Substitutions in a minibinder against an ASCH domain-containing protein

The target is an ASCH domain-containing protein from Lentisphaerota.

Target sequence: MKVLSVRQPWAWLIVSGFKNIENRTWKTDYRGELFIHASQGFDWTALEWLEQFWEYQTLVCRHFGIRGPSITMRKEEFGAIVGYADLTDCVRNANSIWAMPGCWHWELHRALQLAPIQMKGRLGIFEIPEPEALR

Starting binder sequence: MLKKELALIAYFLSIATDDMNEEAYLHELTEKQEKIKSQVKELKDKVVSILRNGIEVSEEEFQKIAKEKDRLTKGFKEKN

The two are predicted to dock like this:
């Protein structure tokens, strides 16, 4: 299995099918199925950026139970594989609200959410044996 | 007015910080790169503080922040 670690709430937005771009400052030649591992951290800049997209900000705040600086819900969705998507392209000029100017835009399609599978994340695209729970 | 643009910068700096940490794990960074990585994190934290505290930023201050972001991220990729 090819896996990429992504901070929340971005990981959840991807596997829920809302976010079709992963932003990185580096490109990849890999194409195909990519499992999304939600790392331990929460990217608080997401809430600031999502103010202009209030519907997504609202969904994130409800899903994670955001109360001020605290995350009160879905703690099992950290440090875990939470789903997958197809990595279909890697470009610099994707036409998407999720595409950050100045980044490589990893285009993701056909996202699917999975029950969380706890594991440690790694850097880059990493490979793991298929867990028995996915069989 | 400038809140949207600052939020964009904060998000970009968050991406850059994560990617620089990945680079540091994959390869030993130069002293210059370590300094730049630290400065990018400091700039991110500054912009996030501005946004969370509702601090107004002039166009001149915004342009300084944007220029600093570009200089640091470009400088990190210039490994020599």
């Amino acid at each position: 299995m090819k896996v990429l670690s992504v901070r929340q709430p971005w990981a959840w937005l991807i596997v829920s099918g809302f976010k079709n771009i992963e932003n990185r400052t580096w490109k990849t030649d890999y194409r195909g199925e990519l499992f999304i591992h939600a790392s331990q951290g929460f990217d608080w800049t997401a809430l600031e950026w999502l103010e202009q997209f209030w519907e997504y900000q609202t969904l994130v705040c409800r899903h994670f139970g955001i109360r001020g600086p605290s995350i009160t819900m879905r703690k099992e969705e950290f440090g875990a594989i939470v789903g997958y998507a197809d990595l279909t392209d890697c470009v610099r000029n994707a036409n998407s609200i999720w595409a950050m100017p100045g980044c490589w835009h990893w285009e993701l399609h056909r996202a699917l959410q999975l029950a969380p599978i706890q594991m440690k994340g790694r850097l880059g695209i990493f490979e793991i044996p298929e867990p028995e729970a996915l069989r | 007015m400038l809140k949207k643009e600052l939020a964009l910068i904060a998000y970009f700096l968050s991406i850059a910080t994560d990617d620089m940490n990945e680079e540091a794990y994959l390869h030993e960074l130069t002293e210059k790169q370590e300094k730049i990585k630290s400065q990018v994190k400091e700039l991110k934290d500054k912009v996030v503080s501005i946004l969370r505290n509702g601090i107004e930023v002039s166009e001149e201050e915004f342009q300084k922040i944007a220029k600093e972001k570009d200089r640091l991220t470009k400088g990190f990729k210039e490994k020599n």

All structures and outcomes here are predictions from a model, and none has been checked by experiment.

Step 1 is E22->Y, in the binder's first helix. The starting design cannot be placed reliably on the target, so E22 has no contacts to report. The result is a predicted gain, and the variant becomes the incumbent, the best design so far and the basis for the next step. Y22 lies against target W26, L123 and G124. Its broad ring probably covers this largely nonpolar patch better than a charged glutamate can.

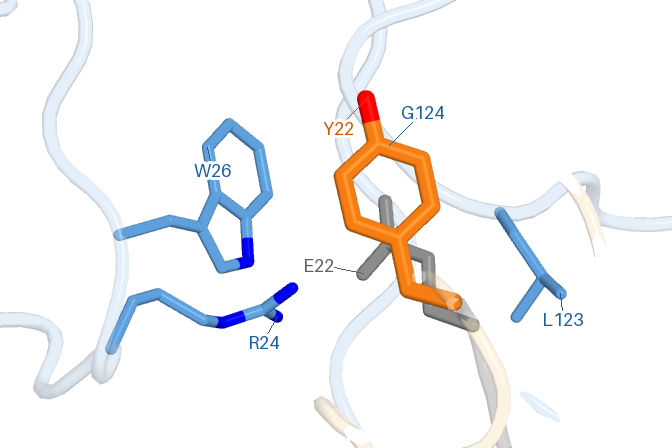
E22->Y beside target R24, W26, L123 and G124, with the old side chain gray, the new one orange and target residues blue. Throughout, dashed lines are the polar contacts of just the one model drawn; the text follows the consensus of the predictions, so the two can differ.

Step 2 makes D19->Y in the same helix. Binder D19 rests against target T25 and W26 and hydrogen bonds to both, including the T25 backbone. The variant ranks far lower than the incumbent and is dropped. It has no dependable placement, plausibly because a bulky ring cannot reproduce the close hydrogen bonds of a short carboxylate.

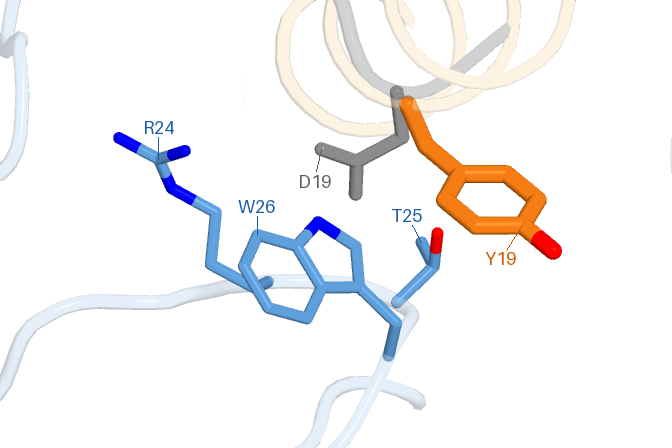
D19->Y laid onto the earlier pose, with target R24, T25 and W26.

Step 3 is L8->Q + R52->K. Binder L8, in the first helix, contacts target W49 and M100, while R52, in the second, only grazes target W44, E48 and P69. The pair scores above the incumbent, and both are carried forward. Q8 keeps the contact with M100 but not W49, and K52 just brushes E48. Glutamine may suit a partly exposed site, but the contacts do not explain the gain, and neither substitution can be credited alone.

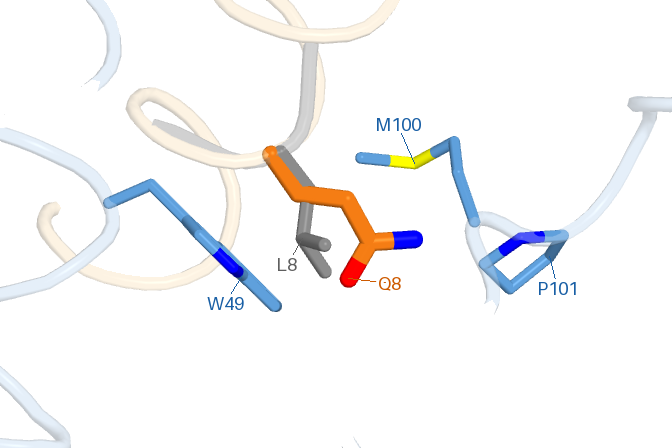
L8->Q with target W49, M100 and P101.

In step 4, Y22->E replaces the binder ring that lies on target W26, L123 and G124 with the original glutamate. This design is predicted to bind more weakly, so Y22 stays. E22 forms a salt bridge with target R24, hydrogen bonds to W26 and still touches L123. These polar contacts seem to be worth less than the ring's packing, perhaps because a carboxylate must shed water to make them.

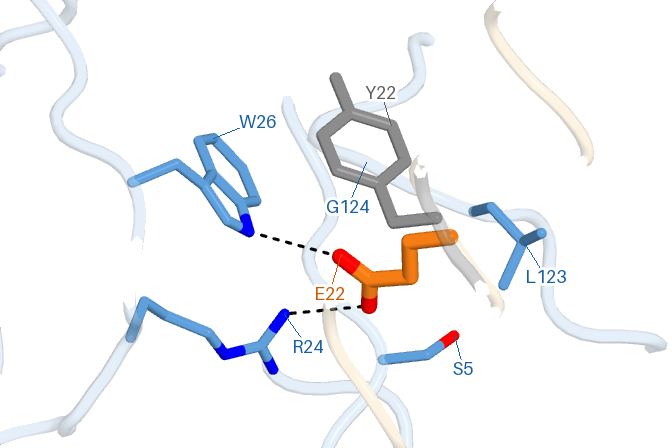
Y22->E with target S5, R24, W26, L123 and G124.

Step 5 tries L51->N in the second helix, where the leucine leans on target E48. The predicted loss is large, and L51 is retained. The model finds no reliable binding position for the variant. Leucine can pack along the carbon portion of a glutamate, which the shorter, polar asparagine probably does poorly; asparagine may also destabilize the binder's helix.

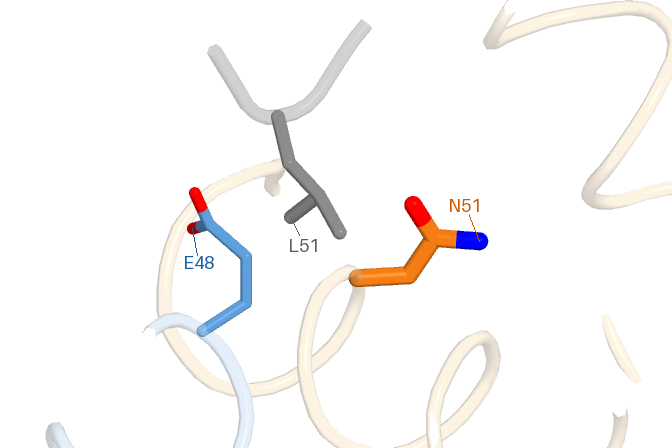
L51->N laid onto the earlier pose, next to target E48.

Step 6, D18->N, alters a first-helix residue that forms a salt bridge with target R7. The variant scores far below the incumbent and is set aside. Its position on the target becomes uncertain. Asparagine has nearly the shape of aspartate but is neutral, which suggests that the negative charge facing R7 is what matters.

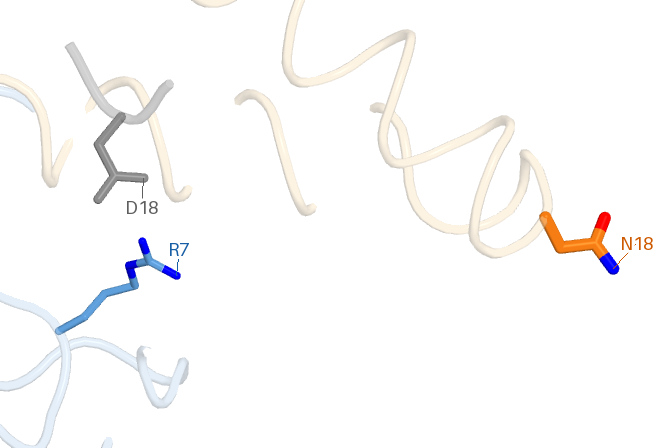
D18->N laid onto the earlier pose, next to target R7.

Step 7 combines T17->N + Y22->E in the first helix. Binder T17 has no consistent target partner, whereas Y22 covers target W26, L123 and G124. The combination ranks lower, and neither substitution is kept. N17 likewise finds no lasting contact, and E22 pairs with target R24 and touches L123. The outcome resembles step 4, so removal of the ring could account for it without any effect from position 17.

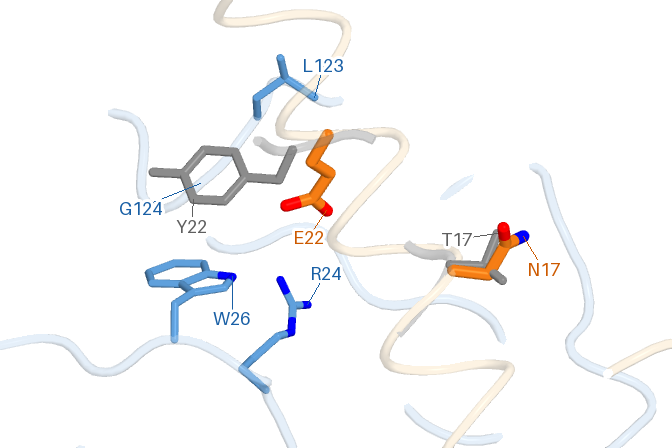
T17->N + Y22->E with target R24, W26, L123 and G124.

Step 8 is A10->Q + D19->T, again in the first helix. Binder A10 sits against target T45, and D19 lies along target R24, T25 and W26, hydrogen bonding to the last two. A large predicted loss leaves the incumbent in place. No trustworthy complex emerges. Threonine lacks aspartate's charge and glutamine needs more room than alanine, so either or both could be responsible.

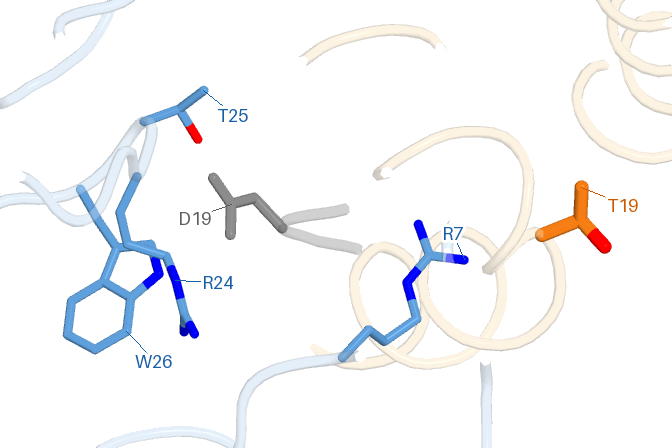
D19->T laid onto the earlier pose, with target R7, R24, T25 and W26.

Step 9 makes Y11->V in the first helix, where the tyrosine contacts target W10, W49 and M100 and hydrogen bonds to target N23. The variant is predicted to bind more tightly and becomes the incumbent. V11 gives up the hydrogen bond, keeps the nonpolar partners and adds target T45. A compact hydrophobic side chain may fit among these residues more easily and let the helix settle against them.

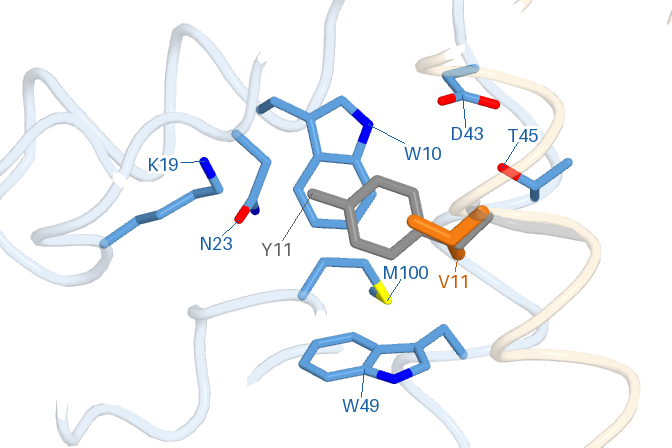
Y11->V with target W10, N23, T45, W49 and M100 among the residues drawn.

In step 10, A10->M replaces the binder methyl group that meets target T45. The design ranks far lower and is discarded. It cannot be docked with any certainty. Alanine already reaches the target here, so there is probably too little space for a long methionine.

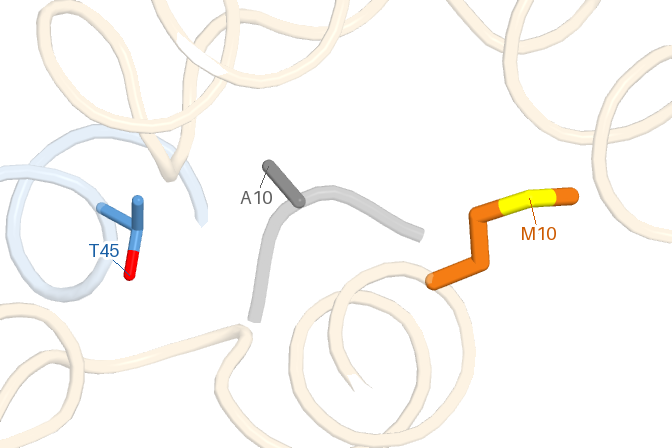
A10->M laid onto the earlier pose, next to target T45.

Step 11 pairs A10->S + F12->A. Binder A10 touches target T45, and F12, also in the first helix, rests on target G102 and C103. The variant is predicted to bind far more weakly, and the incumbent stands. With no well-defined complex, new contacts cannot be assigned. Losing the phenyl ring removes packing surface, and serine may put a hydroxyl into a tight spot, but the two effects cannot be separated.

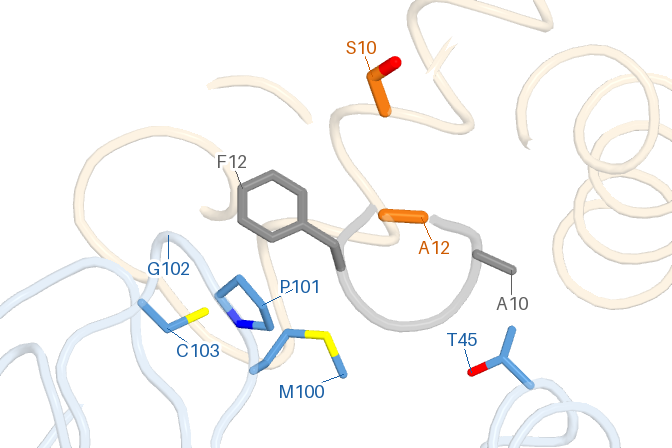
A10->S + F12->A laid onto the earlier pose, with target T45, M100, P101, G102 and C103.

Step 12 is Y22->N + Y25->V. These binder tyrosines sit a turn apart on the first helix; both contact target L123, and Y22 also meets target W26 and G124. The design scores far below the incumbent and goes no further. The binder is modelled in a different pose, where neither new residue holds a contact. The rings probably help anchor this end of the helix, although the share due to Y25 is not isolated.

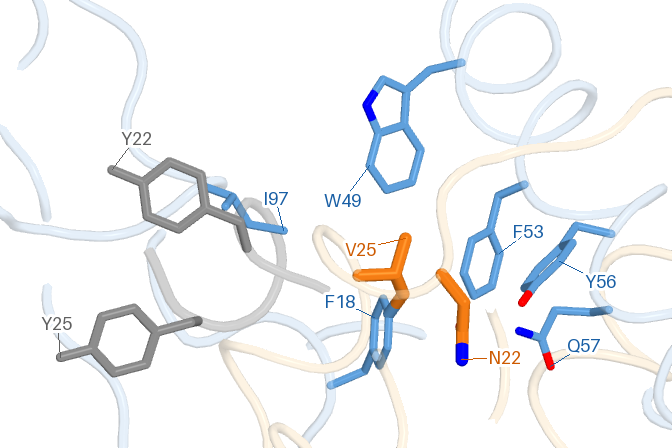
Y22->N + Y25->V, with the old binder laid onto the new pose and target F18, W49, F53, Y56, Q57 and I97 drawn.

Step 13 tries I15->Q in the first helix, where isoleucine spans target N23, R24, M100 and C103. The outcome is a large predicted loss, so I15 remains. Q15 still reaches N23 and R24 but loses M100 and C103. Those sulfur-containing residues likely favor a hydrophobic neighbor over an amide.

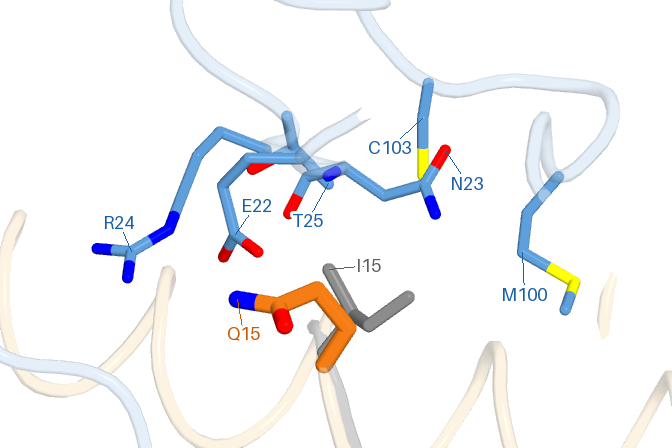
I15->Q with target E22, N23, R24, T25, M100 and C103.

Step 14, A10->G + I15->V, takes one carbon from each of two binder residues. A10 contacts target T45, and I15 contacts target N23, R24, M100 and C103. The variant ranks far lower and is not adopted. Its binding position is unresolved. Valine may be too short to span the site, and glycine may loosen the helix, but neither is tested alone.

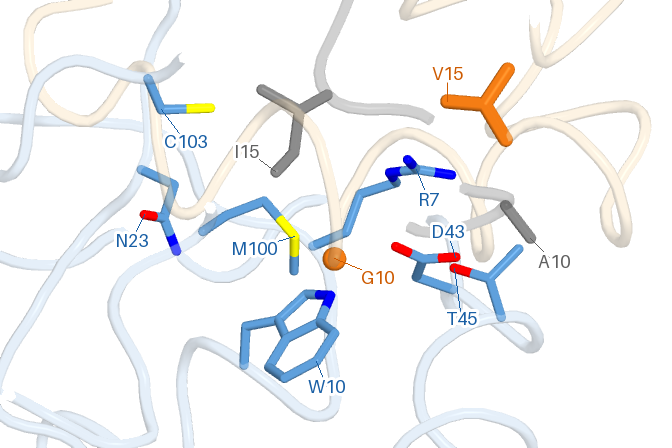
A10->G + I15->V laid onto the earlier pose, with target residues including N23, T45, M100 and C103.

Step 15 is A7->G, at a first-helix alanine tucked against target E48 and W49. This design is predicted to bind far more weakly, and A7 is kept. The model no longer settles on a convincing complex. Glycine removes the contacting methyl group and makes the backbone more flexible, and either could explain the result.

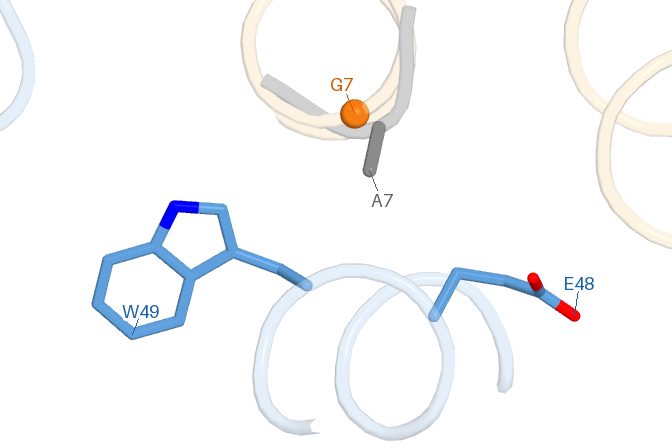
A7->G laid onto the earlier pose, with target E48 and W49.

Step 16 makes A10->L at the binder alanine facing target T45. It scores far below the incumbent, which is unchanged. L10 still touches T45, but contacts vanish elsewhere: binder V11 leaves target W10, binder S14 loses its hydrogen bond to target D43, and binder L51 leaves target E48. The larger side chain appears to wedge the surfaces apart, consistent with the methionine result.

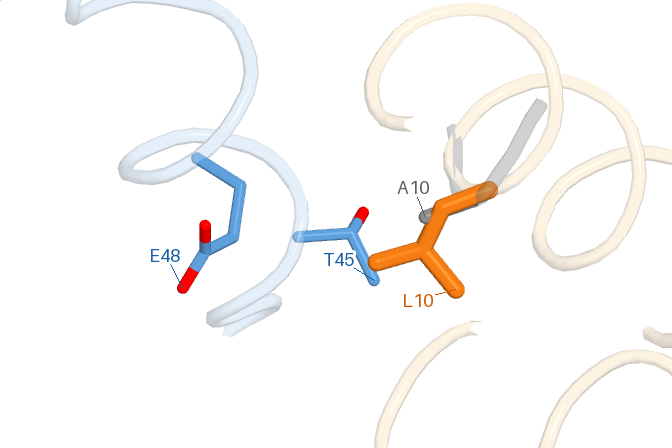
A10->L with target T45 and E48.

Step 17 is V48->L in the second helix, where valine makes only glancing contact with target T45. The substitution brings a predicted gain and is kept. L48 sits against both W44 and T45 of the target. The longer side chain probably fills a gap that valine leaves open, and leucine also tends to favor a helix.

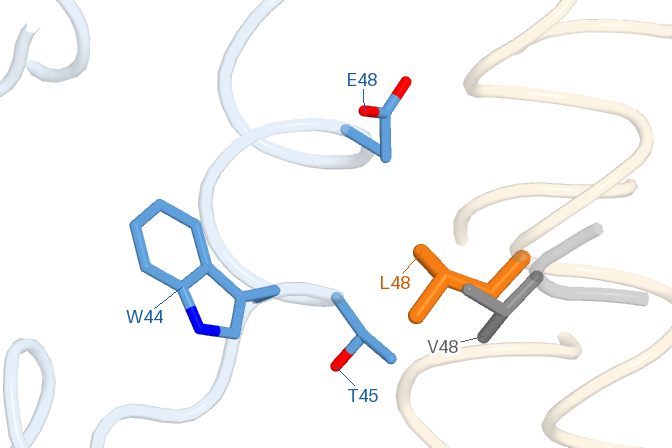
V48->L with target W44, T45 and E48.

The best design overall carries L8->Q + Y11->V + E22->Y + V48->L + R52->K. It ranks far higher than the start, and its interface is predicted with confidence.

Final binder sequence: MLKKELAQIAVFLSIATDDMNYEAYLHELTEKQEKIKSQVKELKDKVLSILKNGIEVSEEEFQKIAKEKDRLTKGFKEKN

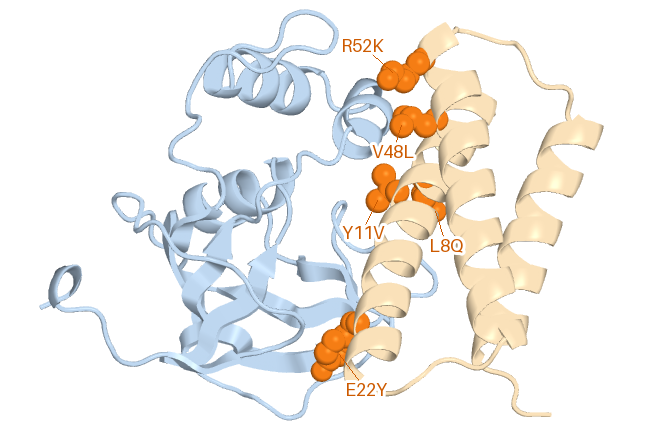
The whole final complex, with the target pale blue, the binder pale orange and side chains that differ from the start as orange spheres.

The predictions favor a binder whose first helix carries most of the interface. Its nonpolar center has alanine at 7 and 10 against the target helix bearing T45, E48 and W49, a compact valine at 11, and isoleucine at 15 reaching target M100 and C103. Further along, the favored residues are aspartate at 18 for target R7, aspartate at 19 for hydrogen bonds to target T25 and W26, and tyrosine at 22 over target W26, L123 and G124. The second helix contributes leucines at 48 and 51, against target W44, T45 and E48.

Binder F12 and Y25 add aromatic packing and Q8 meets target M100 and P101, though these positions change only in paired substitutions. The final model also has binder S14 hydrogen bonding to target R7 and D43, and binder K3 forming a salt bridge with target E51; neither position is varied.

The predictions disfavor bulk at binder position 10, glycine at 7, polar amides at 15 or 51, a neutral amide at 18 and a large ring at 19. They also argue against giving up a good nonpolar fit for an extra polar contact, since at both 11 and 22 the residue without the hydrogen bond or salt bridge ranks higher.